# Side-chain swaps in a nanobody directed at a bacterial cupin domain-containing protein

Target sequence: MKKIILALGLLTTFVSTGVYAQQSGVKRTDLQRHPLEAVGYETIQARIDLAPGTAVGMHSHPGEEVIYVLEGIFEYQLEGEKPVVLKAGEVLFIPAGKNHSAKNIGTGKASELATYIVRKDKPLLVYKK

Starting nanobody sequence: EVQLVESGGGVVQPGGSLRLSCAASGFTISDNSLYWYRQAAGIERELIASINSEGFTYYVDSVKGRFTISRDNSENTMYLQMNSLRAEDTGLYYCAALRFEEGGRFGNLYWGQGTLVTVSS

The site on the cupin domain-containing protein consisted mainly of strands and adjoining loops. The binder's CDR3 ran alongside target Gly53 to Gly57, CDR2 lay against a stretch from target Gln77 to Val85, and CDR1 and framework residues gathered around target Ile105. Residues are numbered sequentially along each chain, not by an antibody scheme.

All structures and outcomes described here came from computational prediction, and none was measured in a laboratory. Each variant carried one swap and was compared with the working design, the best sequence up to that point.

## CDR3 along the target backbone

R105Y replaced a CDR3 arginine that rested against target Tyr127 and shared a backbone hydrogen bond with target Gly57. Predicted affinity fell sharply. Tyrosine preserved both interactions, and hydrogen bonds appeared from binder Ser33 to target Lys103 and from the binder's Arg45 backbone to target Thr107, so the contacts did not explain the loss.

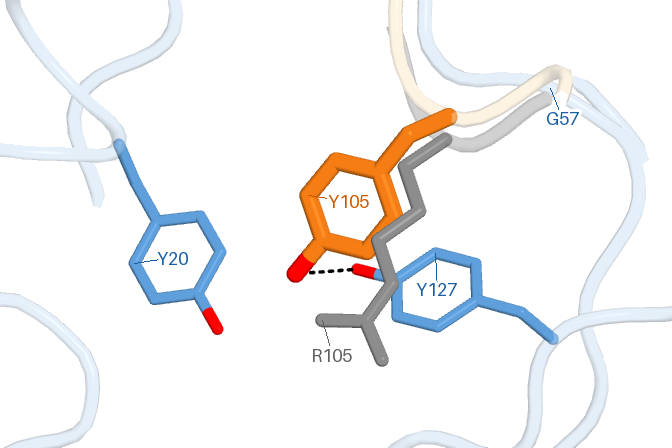
R105Y near target Gly57 and Tyr127, with the old side chain in gray, the new one in orange and target residues in blue. The close-ups each come from a single predicted structure, whose polar contacts are dashed; the text counts only contacts that most of the models share.

G107K put lysine in place of a CDR3 glycine whose backbone was hydrogen-bonded to that of target Ala55. The predicted effect was strongly negative. The variant could not be placed reliably on the target. Two backbones this close may leave little room for a side chain.

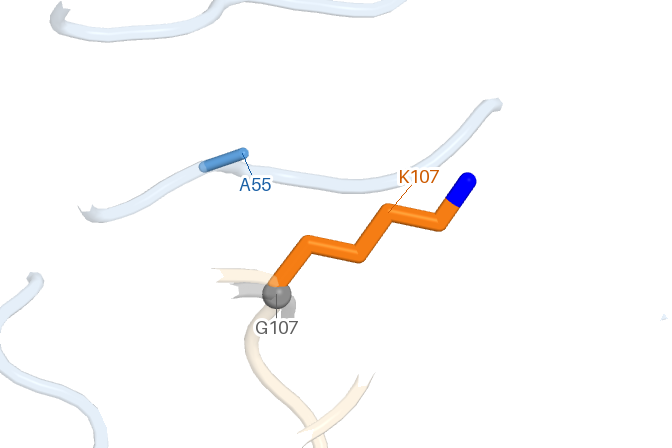
G107K beside target Ala55.

## CDR2 at target Lys82 and Pro83

F56I exchanged the CDR2 phenylalanine lying against target Lys82 and Pro83 for isoleucine. Predicted binding was weaker. Isoleucine reached the same residues, while the hydrogen bond to target Thr107 passed from binder Glu44 to the binder's Arg45 backbone. A smaller, branched side chain probably covered the proline ring and the lysine's hydrocarbon stem less well than a flat ring did.

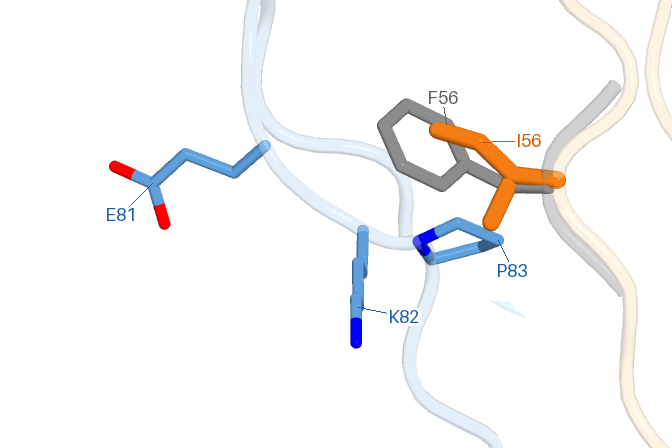
F56I with target Glu81, Lys82 and Pro83.

F56W replaced the same phenylalanine, on target Lys82 and Pro83, with tryptophan. Predicted affinity rose, and the swap entered the working design. Tryptophan kept both contacts, and binder Ser33 and Glu54 gained hydrogen bonds to target Lys103 and Gln77, respectively. Target Thr107 changed partners just as it had with isoleucine, so that shift was unlikely to explain the gain. The broader ring may have covered the patch more fully.

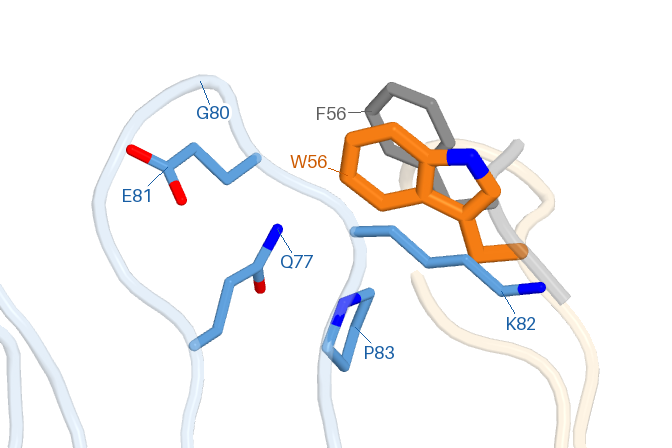
F56W with target Gln77, Lys82 and Pro83.

## CDR3 at target Gly57 and Tyr127

R105P introduced proline where the binder's arginine met the target's Gly57 backbone and Tyr127. This swap was expected to hurt. Both interactions survived, and binder Phe106 gained contact with target Val56, although the bond from the binder's Arg45 backbone to target Thr107 disappeared. Arginine's charge or flexibility may have mattered in a way the contacts did not reveal.

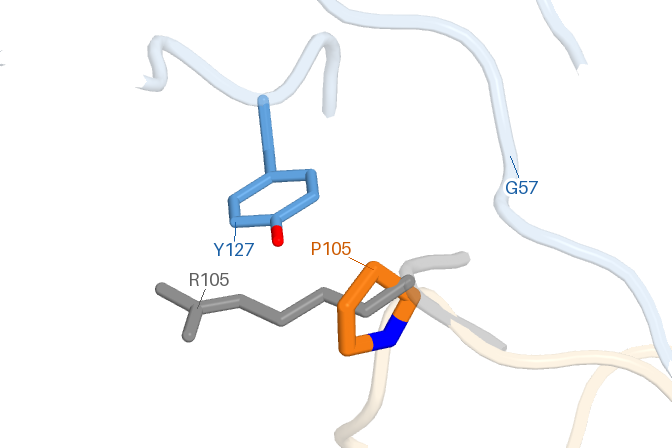
R105P beside target Gly57 and Tyr127.

R105I substituted isoleucine for that arginine, still in contact with target Gly57 and Tyr127. The predicted effect was negative. Isoleucine retained the backbone bond and touched target Val56, Gly57, His59 and Tyr127. In addition, binder Glu44 bonded to target Thr107, and binder Phe106 reached target Val56. The added contacts left the decline unexplained, but all three replacements had removed a long, positively charged side chain, which suggested a preference for one.

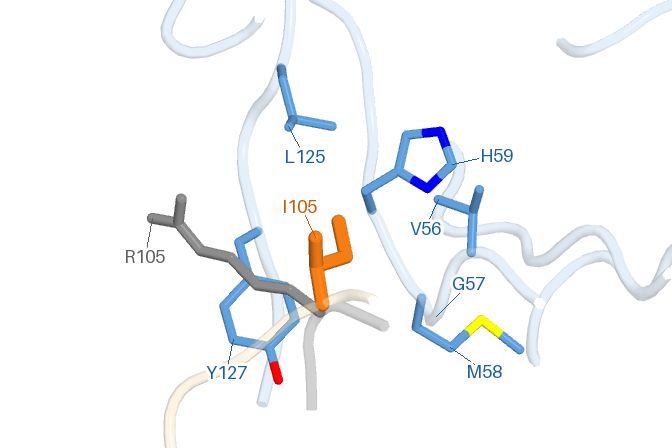
R105I among target Val56, Gly57, His59 and Tyr127.

## CDR3 at target Ala55 and Lys103, and CDR2 at target Val85

L98Y changed a CDR3 leucine that touched target Ala55 and Lys103 to tyrosine. Predicted binding was stronger, and the swap was carried forward alongside F56W. Tyrosine kept those contacts, extended to target Gly53, Thr54 and Asn104, and hydrogen-bonded to the backbones of the last two. Binder Tyr35 and Phe100 also settled against target Glu75 and Lys103, respectively, while the bonds from binder Ser33 and Glu54 were lost. The likely advantage was a ring long enough to bridge two target segments, with a hydroxyl suited to their exposed backbone groups.

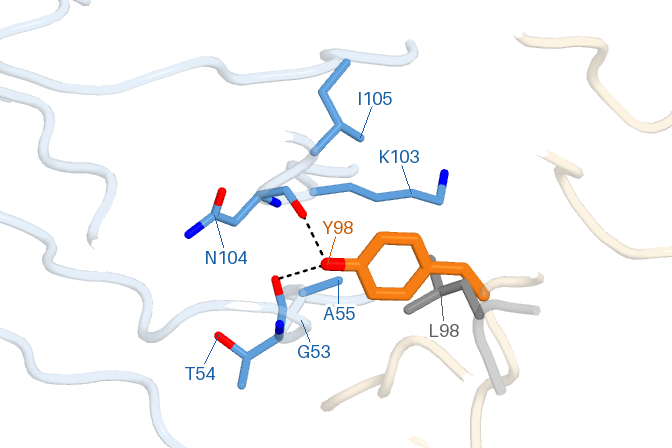
L98Y with target Gly53 to Ala55 and Lys103 to Ile105.

Y58L placed leucine where a CDR2 tyrosine leaned on target Val85. Predicted affinity was essentially unchanged, and the working design kept tyrosine. Leucine touched target Pro83 instead, perhaps trading one hydrophobic contact for another of similar value.

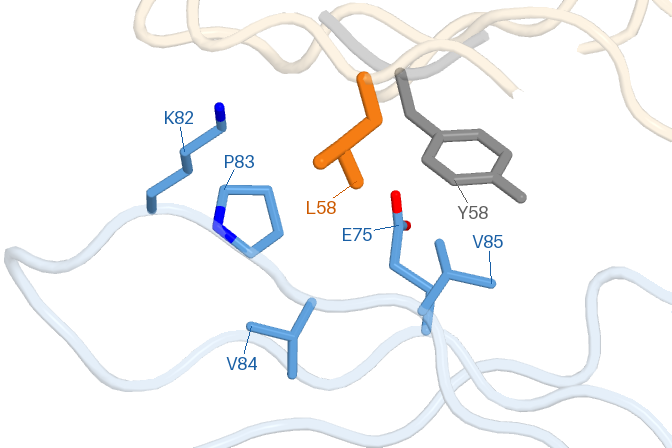
Y58L near target Pro83 and Val85.

F100S swapped in serine for the CDR3 phenylalanine that covered target Ala55, Val56, Gly57 and Lys103. Predicted binding became much weaker. Serine made no lasting contact with the target and was probably too short and polar to cover this surface.

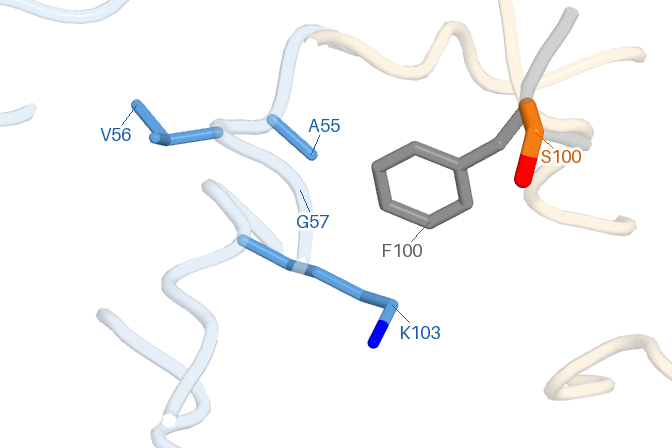
F100S with target Ala55, Val56, Gly57 and Lys103.

F100L gave the binder a leucine in place of the same ring, over target Ala55 to Gly57 and Lys103. Predicted affinity fell. Leucine also failed to hold a contact, although binder Arg45 now touched target Thr107. Hydrophobicity alone seemed insufficient here without the reach and flat face of the ring.

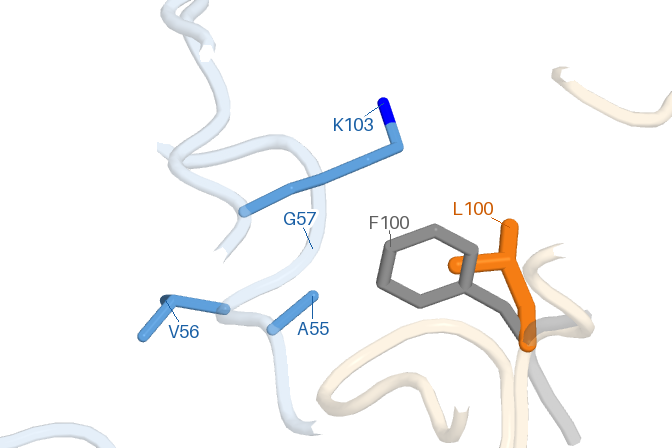
F100L with target Ala55 to Gly57 and Lys103.

## CDR1 at target Glu75 and Ile105

Y35V substituted valine for a CDR1 tyrosine that hydrogen-bonded to target Glu75 and lay against both that residue and target Ile105. The swap was expected to hurt considerably. No dependable binding arrangement emerged. Valine lacks both the length and the hydroxyl of tyrosine, so it presumably could not serve the two partners.

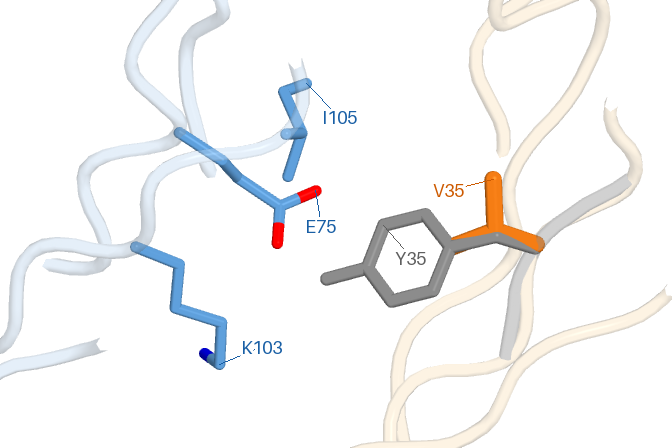
Y35V with target Glu75, Lys103 and Ile105.

Y35K replaced the same tyrosine, the partner of target Glu75 and Ile105, with lysine. Predicted affinity dropped steeply. Lysine formed a salt bridge with target Glu75 and still touched target Ile105, but binder Tyr98 lost its bond to the target's Thr54 backbone and its packing against target Asn104. Charge pairing apparently could not stand in for the aromatic ring, which may also have helped position binder Tyr98.

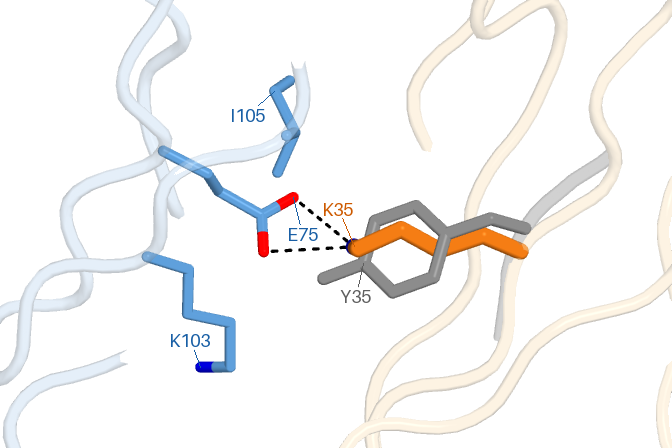
Y35K with target Glu75, Lys103 and Ile105.

## The CDR2 and CDR3 contact patches

W56V put valine at the CDR2 position where tryptophan covered target Lys82 and Pro83. The predicted effect was large and negative. Valine reached only the proline, and binder Asn52 lost its hydrogen bond to target Gln77. Together with the isoleucine and phenylalanine results, this suggested that the patch rewarded a broad aromatic surface.

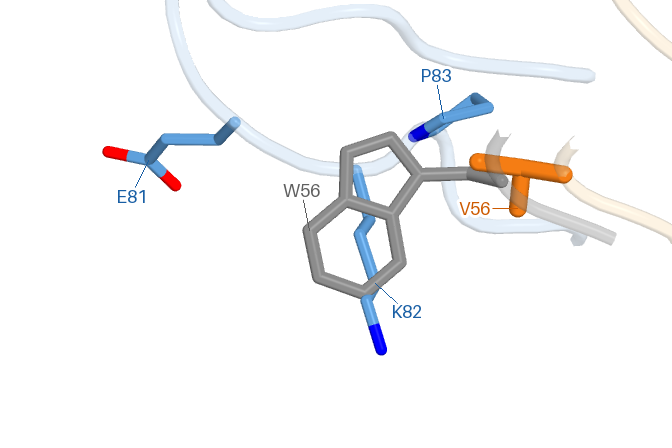
W56V beside target Glu81, Lys82 and Pro83.

F106D exchanged the CDR3 phenylalanine resting on target Ser24 and Val26 for aspartate. Predicted binding was far weaker. The modelled complex was too uncertain for contacts to be assigned. Losing the ring and placing a charge beside the target's nonpolar Val26 were plausible causes.

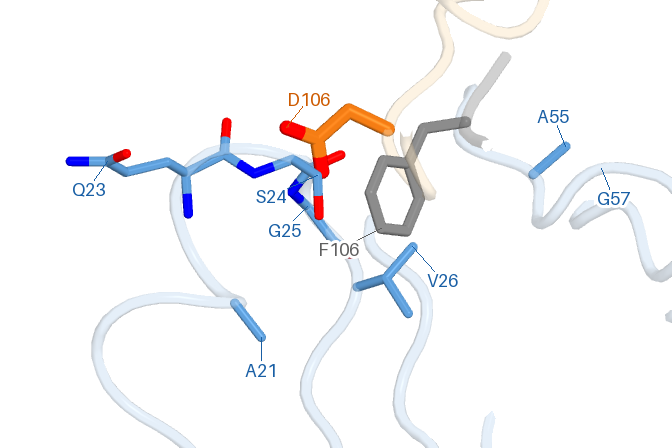
F106D near target Ser24 and Val26.

G107M placed methionine at the binder glycine that paired with the backbone of target Ala55. Predicted affinity fell by a wide margin. As with lysine, the binder found no reliable position. That both a charged and a nonpolar side chain fared badly pointed to crowding, or to a backbone shape that favors glycine, although no small replacement was tried.

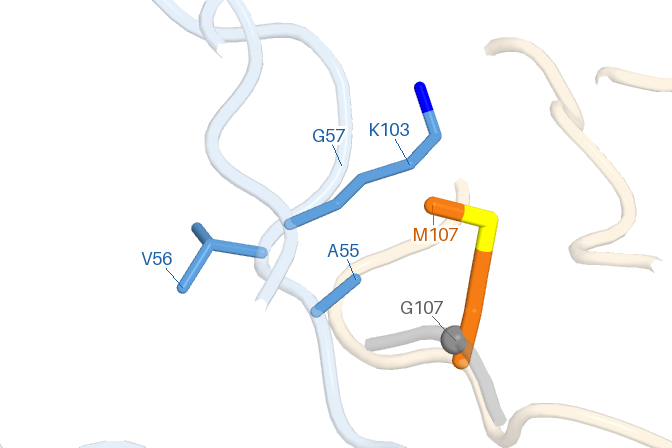
G107M with target Ala55, Val56, Gly57 and Lys103.

## The interface as a whole

The best design was F56W/L98Y, with predicted binding far stronger than that of the starting nanobody and a confidently modelled interface.

Final sequence: EVQLVESGGGVVQPGGSLRLSCAASGFTISDNSLYWYRQAAGIERELIASINSEGWTYYVDSVKGRFTISRDNSENTMYLQMNSLRAEDTGLYYCAAYRFEEGGRFGNLYWGQGTLVTVSS

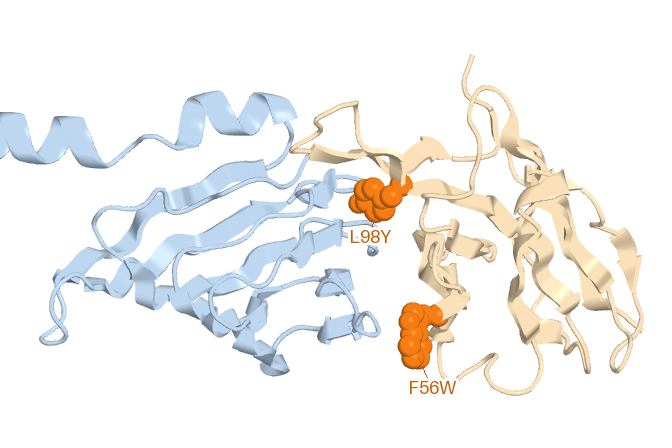
The whole final complex, with the target in pale blue, the binder in pale orange and the side chains changed by F56W/L98Y as orange spheres.

The predictions favored a binder that paired its CDR3 backbone with the target and surrounded that pairing with aromatic side chains. Binder Arg105, Gly107 and Leu109 supplied backbone bonds to target Gly57, Ala55 and Gly53, respectively. Binder Tyr98 and Tyr35 combined a ring with hydrogen bonding, the former to the target's Thr54 and Asn104 backbones and the latter to target Glu75. Broad rings were also preferred at binder Trp56, over target Lys82 and Pro83, and at binder Phe100, over target Ala55 to Gly57, while binder Phe106 covered target Ser24 and Val26. Binder position 58 was more tolerant, accepting tyrosine or leucine.

On the binder, the predictions disfavored smaller, nonaromatic side chains at positions 35, 56 and 100, a negative charge at 106, long side chains at 107, and every tested replacement of Arg105. They also favored keeping Tyr35 over trading its ring for a salt bridge.